How does a small helical protein hold on to a surface that is greasy in the middle and positively charged around the edge? That is the problem posed by this target, a type A sorting domain-containing protein of the type IX secretion system from Kaistella; the sequence shown may be one domain of it.

Target sequence: MALDNIKVYENVLATQNATKSTLKFYPNPVKDILTISDVKEISSYTIFDISGKKVLSNSAKTSKLELNVSQLKPGMYVVKANSDGVLKTFKFIKK

The binder is a 67-residue protein of three helices.

Starting design: SERERMRRALKALIKYFRRVVEEGRRTGDKDEVRKVFMRILLIFLDNPDEELERELDRIFEEFEAEN

This is the structural model for those sequences.
């Protein structure tokens, strides 16, 4: 069963430490503008809602990205950003 | 080791996700595929592995492109 398999691995993995990143994002929670910055250039980003749907995606060419998220429903979102060829992932809360 | 156990568990999740995608293609249940993708992606947030996360992303992108 799909959910049972995931829960087993979630329990095994729950105690692992996260890898530190130079990417910063703020504010969190966010109402209108999410700022994403890194020491290197951000070349693209994709935002997923909790159901796995892409809600925002575009190319970029900046080390400091300001995203208007005011139209997103409140909830949790996951961002994948490509910074200098390195894929960086984080979650934020839209309020 | 703890890291080797972590990586093995992440690989098992990738293998499981491949089966979920295969079933989703057969049944047309795209919402289930997306739900499972997100749950696994959240596990990768707490247990980073760039190579395996790229593999997860590749599988999902191929699934999405078929639509």
């Amino acid at each position: 069963m799909a959910l049972d398999n995931i829960k087993v691995y979630e329990n095994v993995l729950a105690t692992q430490n996260a890898t530190k990143s130079t990417l910063k994002f703020y504010p969190n929670p966010v109402k209108d503008i999410l700022t994403i910055s890194d020491v290197k250039e951000i070349s693209s980003y994709t935002i997923f809602d909790i159901s796995g749907k892409k809600v925002l995606s575009n190319s970029a060419k900046t080390s400091k990205l300001e995203l208007n998220v005011s139209q997103l429903k409140p909830g949790m979102y996951v961002v994948k950003a490509n910074s200098d060829g390195v894929l960086k992932t984080f979650k934020f809360i839209k309020k | 080791s703890e890291r080797e156990r972590m990586r093995r568990a992440l690989k098992a999740l990738i293998k499981y996700f491949r089966r979920v995608v295969e079933e989703g293609r057969r049944t047309g249940d795209k919402d289930e595929v997306r739900k499972v993708f997100m749950r696994i992606l959240l596990i990768f947030l707490d247990n980073p592995d760039e190579e395996l996360e790229r593999e997860l992303d590749r599988i999902f992108e191929e699934f999405e492109a078929e639509n």

On the target, Phe48, Met76, Val78 and Phe90 offer nonpolar surface on strands, while Lys80 and Lys91 add positive charge. The loop from Asp49 to Lys53 forms a polar rim. The binder lays helix 2 across the strands, with Met38, Leu41, Leu42 and Leu45 against them. From helix 3, Glu53 and Asp57 form salt bridges with target Lys80. Helix 1 leans on target Tyr9 and Leu13.

Every structure and outcome here is computed, not measured: a model scores predicted interfaces, and whether any design truly binds is unknown. Each round starts from the working design, the best so far.

## Round 1: position 54

The mutation is p.Arg54Gln, on helix 3. Arg54 hydrogen-bonds to the backbone of target Gly85, at the edge of the interface. Given p.Arg54Gln, the model would expect binding that is essentially unaltered, so the working design stands. Gln54 finds no lasting partner on the target, and Phe37 and Glu61 each lose a contact elsewhere. The arginine's hydrogen bond seems to add little in this setting.

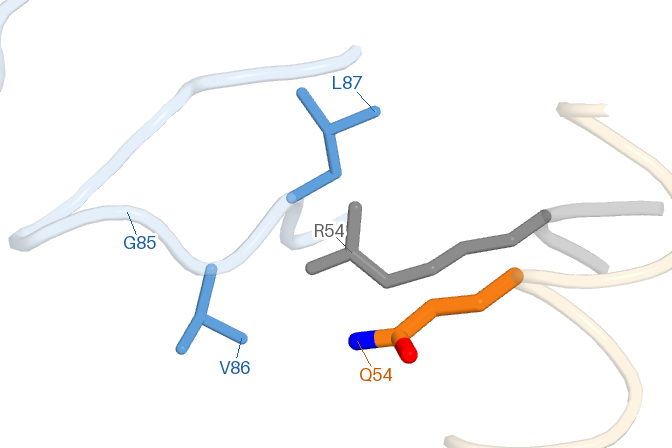
Close-up of p.Arg54Gln near target Gly85, Val86 and Leu87, with the old side chain gray, the new one orange and the target's residues blue. Throughout, dashed lines are the polar contacts of just the one model drawn; the text follows the consensus of the predictions, so the two can differ.

## Round 2: position 41

The mutation is p.Leu41Trp, in the middle of helix 2. Leu41 packs against target Val78, Lys80 and Thr89. After p.Leu41Trp, the binder is predicted to hold on to the target far more loosely than the working design does, and the mutation is dropped. The model finds no placement it trusts, so there are no new contacts to read. Tryptophan is nonpolar too, so its bulk is the likelier difficulty.

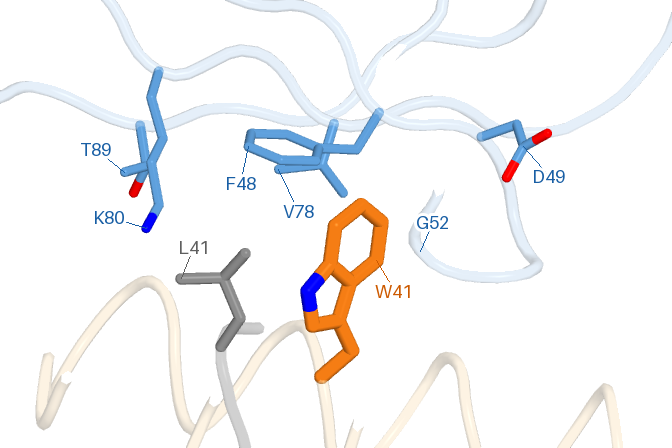
Close-up of p.Leu41Trp, with target Phe48, Asp49, Gly52, Val78, Lys80 and Thr89.

## Round 3: positions 13, 19 and 53

Three mutations arrive together: p.Leu13His + p.Arg19Glu + p.Glu53Asp. Leu13, on helix 1, packs on target Tyr9; Arg19 touches nothing steadily; Glu53, on helix 3, pairs with Lys80 and hydrogen-bonds to Thr89. For this variant, the predicted binding affinity declines, and the working design is kept. The modelled pose is unreliable. Histidine is more polar than leucine and aspartate shorter than glutamate, so either could contribute, but the trio cannot be separated.

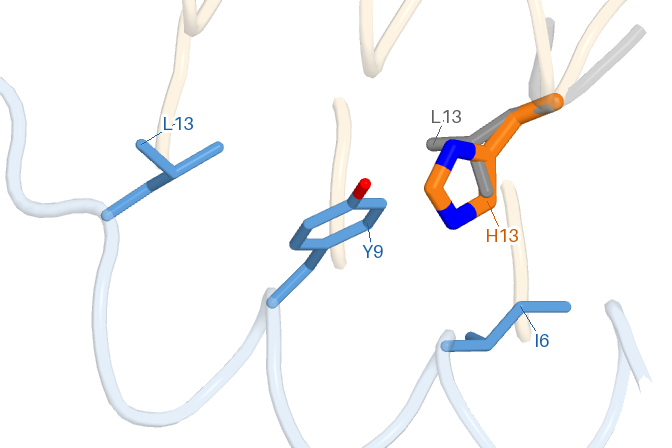
Close-up of p.Leu13His, with target Ile6, Tyr9 and Leu13.

## Round 4: position 41 again

The mutation is p.Leu41Asp. The same leucine, still packed on Val78, Lys80 and Thr89, now gives way to a smaller, charged side chain. The p.Leu41Asp variant of this binder is predicted to bind the target far less tightly than the working design, which stays as it was. Again no dependable pose emerges. A negative charge might suit nearby Lys80, but it probably costs more by replacing nonpolar surface beside Val78.

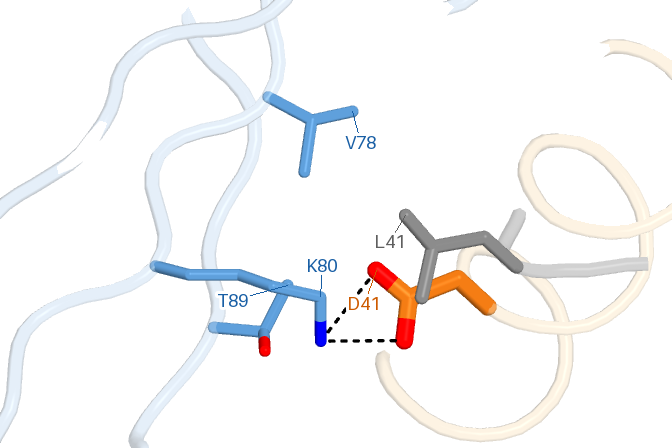
Close-up of p.Leu41Asp, with target Val78, Lys80 and Thr89.

## Round 5: positions 13, 41 and 45

The mutations are p.Leu13Ile + p.Leu41Val + p.Leu45Arg. Leu13 packs on target Tyr9, Leu41 on Val78, Lys80 and Thr89, and Leu45 on Thr89, Phe90 and Lys91. The variant's predicted affinity probably sinks far below that of the working design, so none of the three is kept. The model commits to no pose. Arginine brings positive charge close to Lys91, a plausible source of repulsion, though the other two changes may share the blame.

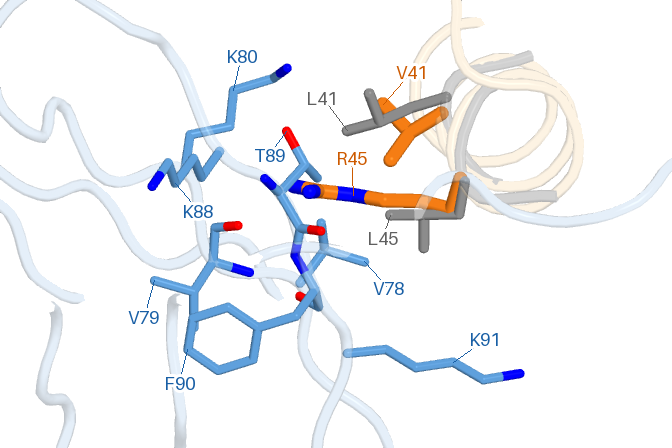
Close-up of p.Leu45Arg and p.Leu41Val, the variant laid onto the earlier design's pose, with target Val78, Val79, Lys80, Lys88, Thr89, Phe90 and Lys91.

## Round 6: position 19

The mutation is p.Arg19Met, on helix 1. Arg19 has no steady contact with the target. Introducing p.Arg19Met will, by the model's estimate, leave binding to the target intact, and the working design does not change. Met19 makes no steady contact either, although Asn47 loses its hydrogen bond to the backbone of target Leu13. A position that touches little can probably exchange charge for a nonpolar side chain at small cost.

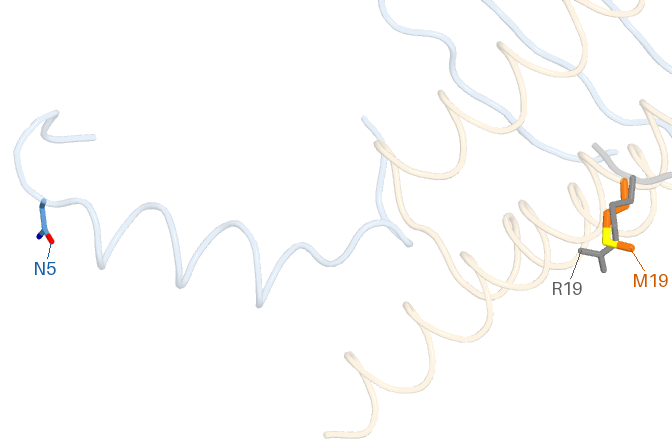
Close-up of p.Arg19Met, with target Asn5.

## Round 7: positions 34, 39 and 53

The mutations are p.Arg34Gln + p.Arg39Tyr + p.Glu53Asp. On helix 2, Arg34 packs on target Gly52, while Arg39 packs on Leu3 and Ile6 and pairs with Glu10. Glu53 holds Lys80 and Thr89. Given these three changes, the model would expect binding that is greatly diminished, and they are set aside. No trustworthy pose results. Gln34 and Tyr39 both give up a positive charge, and at position 39 that removes a salt bridge; how much each change matters is unresolved.

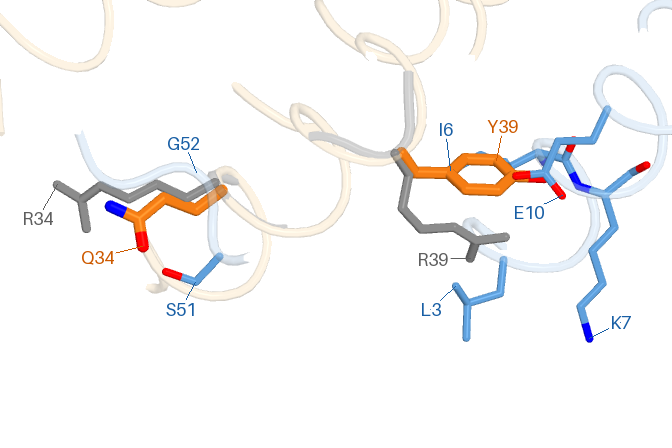
Close-up of p.Arg39Tyr and p.Arg34Gln, the variant laid onto the earlier design's pose, with target Leu3, Ile6, Lys7, Glu10, Ser51 and Gly52.

## Round 8: positions 38, 46 and 60

The mutations are p.Met38Tyr + p.Asp46Phe + p.Phe60Thr. Met38 packs on target Phe48, Ile50, Gly52 and Val78. Asp46 only grazes Gln16, Asn17 and Ala18, and Phe60 only grazes Phe48 and Gly52. After this triple change, the binder is predicted to hold on to the target far more loosely than the working design does, which remains in place. The pose is not reliable. Met38 has the most contact to lose, and tyrosine's rigid ring may fit there less well, but the bundle hides each share.

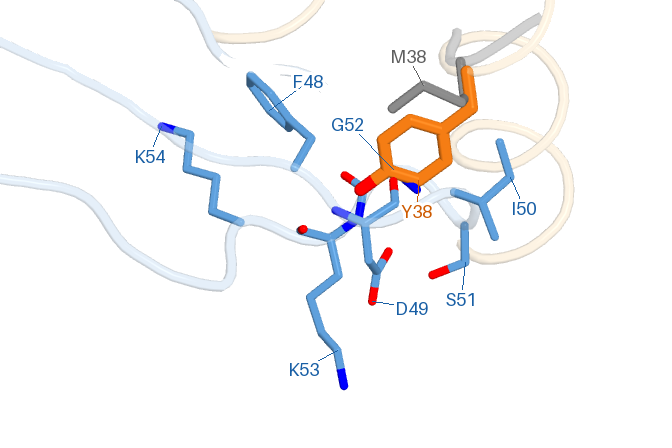
Close-up of p.Met38Tyr, the variant laid onto the earlier design's pose, with target Phe48, Asp49, Ile50, Ser51, Gly52, Lys53 and Lys54.

## Round 9: position 45

The mutation is p.Leu45Ile, near the end of helix 2. Leu45 packs on target Thr89, Phe90 and Lys91. For the p.Leu45Ile variant, the predicted binding affinity improves, and Ile45 joins the working design. The new side chain packs on Val78, Thr89 and Phe90, exchanging contact with a lysine for contact with a valine. The side chain is still nonpolar and equal in size, so its different branching probably suits this surface better.

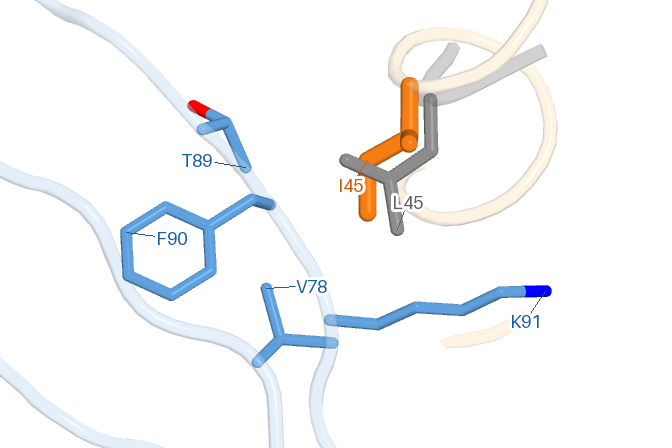
Close-up of p.Leu45Ile, with target Val78, Thr89, Phe90 and Lys91.

## Round 10: positions 23, 34 and 40

The mutations are p.Glu23Ser + p.Arg34Ile + p.Ile40Thr. Glu23 has no steady contact, Arg34 packs on target Gly52, and Ile40 just brushes Ile6. This triple variant of the binder is predicted to bind the target far less tightly than the working design, and nothing is carried forward. The model offers no firm pose. Isoleucine lacks arginine's length and charge, which may matter beside the polar loop, but the three effects remain tangled.

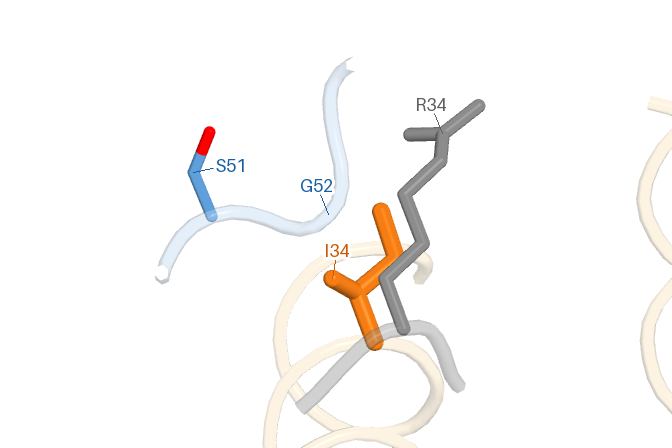
Close-up of p.Arg34Ile, with target Ser51 and Gly52.

## Round 11: position 35

The mutation is p.Lys35Arg, on helix 2. Lys35 has no steady contact with the target. The variant's predicted affinity probably stays level with that of the working design, so lysine remains. Arg35 makes only a glancing contact with target Ser51, and Tyr16 stops packing on Asn5. Since the positive charge is preserved, a small effect is unsurprising.

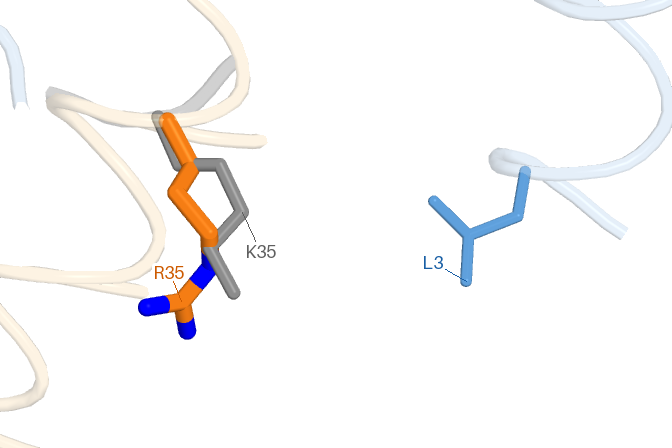
Close-up of p.Lys35Arg, with target Leu3.

## Round 12: position 64

The mutation is p.Glu64Met, near the end of helix 3. Glu64 has no steady contact with the target. Introducing p.Glu64Met will, the model predicts, raise binding to the target by a large margin, and Met64 enters the working design beside Ile45. Met64 touches nothing steadily itself. Elsewhere, Arg34 now packs on target Lys53, and Glu50 hydrogen-bonds to the backbone of Leu87. These contacts do not fully explain so large a gain.

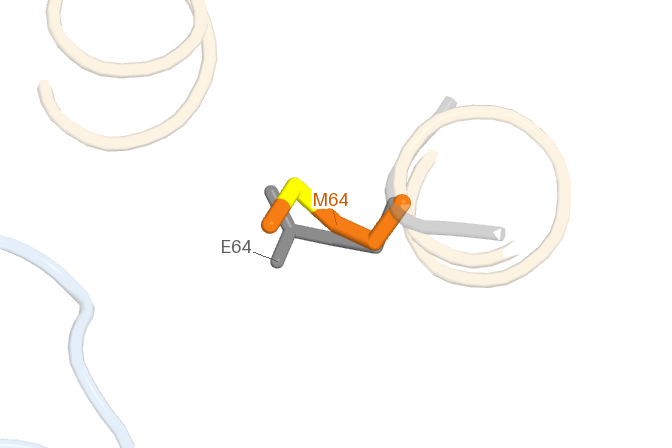
Close-up of p.Glu64Met, where no target residue is close enough to be drawn.

## Round 13: position 54 again

The mutation is p.Arg54Gln, already seen in Round 1 but now made in a changed design. Here Arg54 packs on target Leu87. Given p.Arg54Gln, the model would now expect binding that is diminished, and arginine stays. Gln54 has no steady contact, Glu50 loses its hydrogen bond to the backbone of Leu87, and Glu53 no longer packs on that leucine. The shorter glutamine probably reaches less well. The same mutation can cost more once its surroundings change.

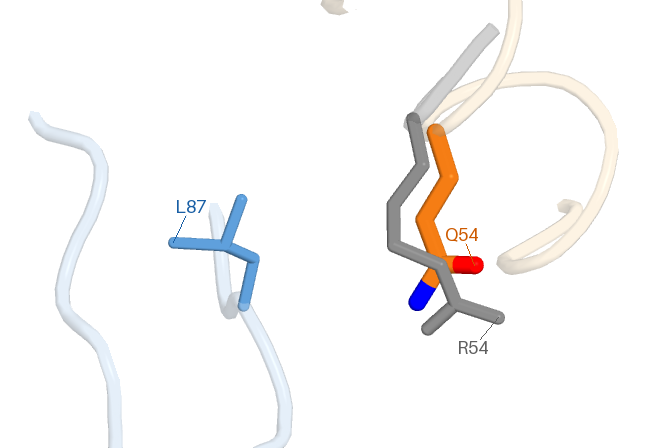
Close-up of p.Arg54Gln, with target Leu87.

## Round 14: position 46

The mutation is p.Asp46Thr, on helix 2. Asp46 grazes target Gln16, Asn17 and Ala18. After p.Asp46Thr, the binder is predicted to hold on to the target about as tightly as the working design does, so aspartate is retained. Thr46 grazes the same three residues, while Arg34 begins to pack on Ser51. With so slight a contact at stake, losing the charge appears to matter little here.

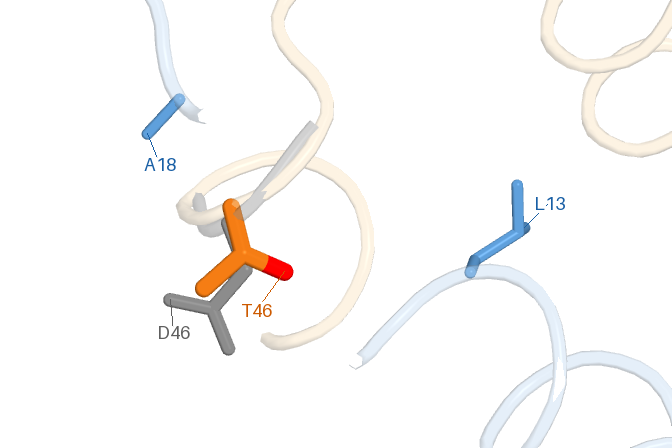
Close-up of p.Asp46Thr, with target Leu13 and Ala18.

## Round 15: positions 2, 6 and 48

The mutations are p.Glu2Asp + p.Met6Phe + p.Pro48Ile. Glu2 grazes target Gln16, Met6 packs on Leu13, and Pro48, in the loop after helix 2, packs on Ala18. For this variant, the predicted binding affinity declines sharply, and the working design is unchanged. Yet Phe6 packs on both Leu13 and Gln16, Leu10 gains Leu13, and Ile48 packs on Thr19. Only Asn47 loses packing, on Leu13. The contacts do not account for the size of the drop.

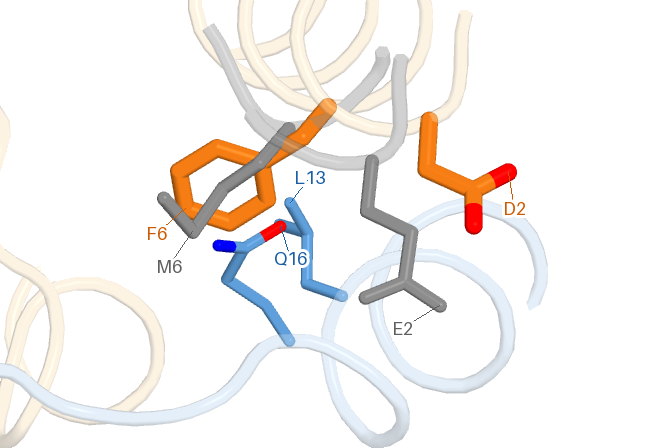
Close-up of p.Met6Phe and p.Glu2Asp, with target Leu13 and Gln16.

## Round 16: positions 2, 37 and 44

The mutations are p.Glu2Pro + p.Phe37Trp + p.Phe44Leu. Glu2 grazes target Gln16, Phe37 packs on Phe48, and Phe44 has no steady contact. This variant of the binder is predicted to bind the target more tightly than the working design, and all three mutations are carried forward. The pose shifts: Trp37 packs on Phe48 and Gly52, Arg34 and Lys35 reach Ser51, and Leu42 reaches Val78, while helix 1 gives up contacts with Leu13 and Tyr9. Tryptophan's larger aromatic surface may help, but the credit belongs to the set.

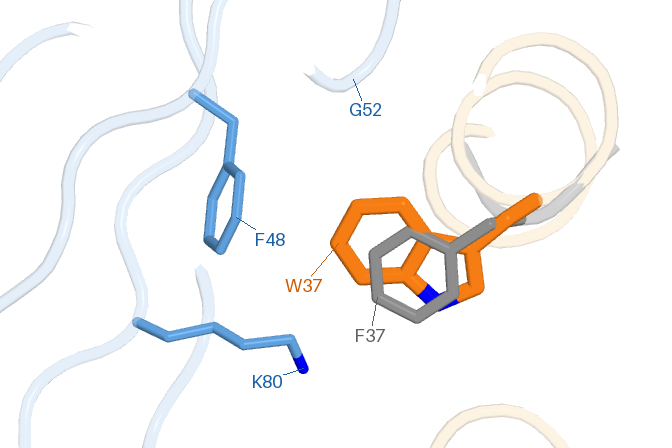
Close-up of p.Phe37Trp, with target Phe48, Gly52 and Lys80.

## Round 17: position 45 again

The mutation is p.Ile45Asn. Ile45 packs on target Val78, Thr89, Phe90 and Lys91. The variant's predicted affinity probably sinks below that of the working design, and isoleucine stays. Asn45 hydrogen-bonds to the backbone of Thr89, but the packing is gone, the pose shifts, and Arg34 leaves Ser51. One polar contact probably does not repay the lost nonpolar cover.

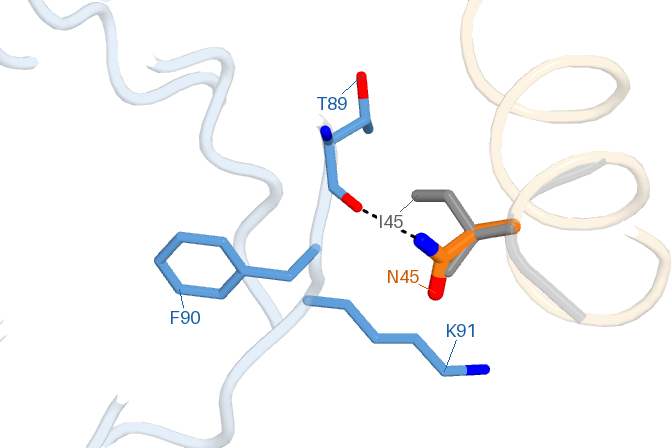
Close-up of p.Ile45Asn, the old binder laid onto the new pose, with target Thr89, Phe90 and Lys91.

## Round 18: positions 4, 35 and 61

The mutations are p.Glu4Ala + p.Lys35Arg + p.Glu61Asp. Lys35 now packs on target Ser51; Glu4 and Glu61 have no steady contact. Introducing the three will, by prediction, leave binding to the target intact, and the working design is kept. Arg35 only skims Ser51, while a shifted pose returns Met6 to Leu13 and Ala9 to Tyr9. Small losses and gains may offset each other.

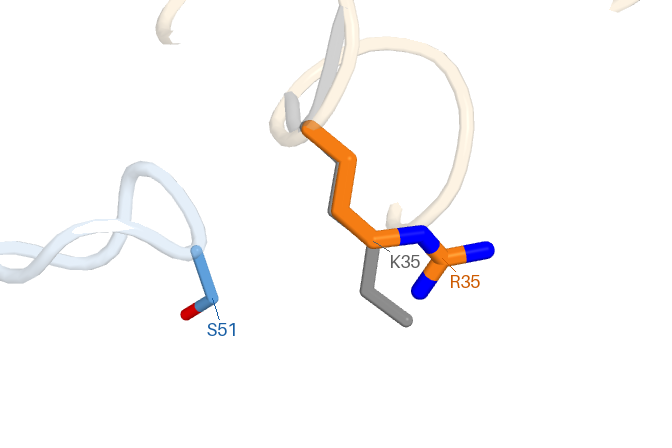
Close-up of p.Lys35Arg, the old binder laid onto the new pose, with target Ser51.

## Round 19: position 24

The mutation is p.Gly24Ala, at the end of helix 1. Gly24 has no steady contact with the target. Given p.Gly24Ala, the model would expect binding that is unaltered, and glycine remains. Ala24 touches nothing steadily either; the pose shifts and Arg34 loses Ser51. Adding one small nonpolar group away from the interface seems to matter little.

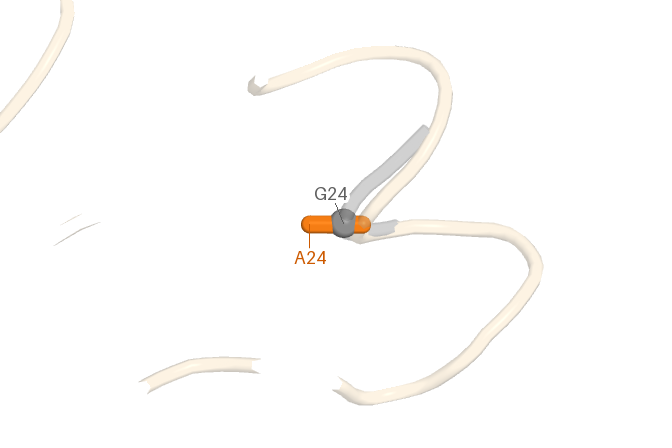
Close-up of p.Gly24Ala, the old binder laid onto the new pose, where no target residue is close enough to be drawn.

## What this target wants from a binder

The best design is the one reached in Round 16, which carries p.Glu2Pro + p.Phe37Trp + p.Phe44Leu + p.Leu45Ile + p.Glu64Met. It is predicted to bind far more tightly than the starting design.

Final design: SPRERMRRALKALIKYFRRVVEEGRRTGDKDEVRKVWMRILLILIDNPDEELERELDRIFEEFMAEN

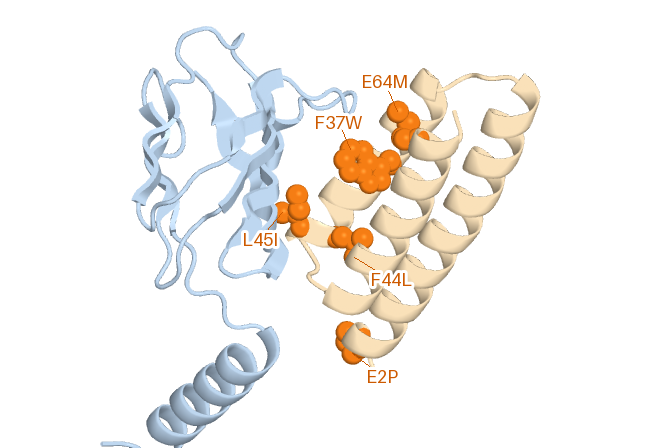
The whole final complex, target pale blue and binder pale orange, with the side chains that differ from the start as orange spheres.

The predictions favor a nonpolar helix 2 over the target's strands. Position 45 gives the clearest lesson: isoleucine beats leucine, and asparagine falls short despite its hydrogen bond. Position 41 favors leucine, since tryptophan and aspartate each fail badly alone. Met38 covers Phe48, Ile50, Gly52 and Val78, and Trp37 adds aromatic surface over Phe48, but both were varied only in company, so their individual worth is less certain.

Around this center, charge seems useful. Glu53 and Asp57 meet Lys80, and in the final model Asp46 pairs with Lys91. Shortening Glu53 to aspartate appears only in losing combinations, which is suggestive rather than decisive. Arg34 lies along the loop at Ser51, Gly52 and Lys53, and its replacements likewise lose only in company. Arg54 matters in one setting and not in another.

What the predictions advise against is polar or charged side chains at the center of helix 2, and excess bulk at position 41. Positions 19, 24 and 35 tolerate the single changes tried. Met64 is a reminder that a large predicted gain can come from a residue that never steadily touches the target, for reasons the contacts leave open.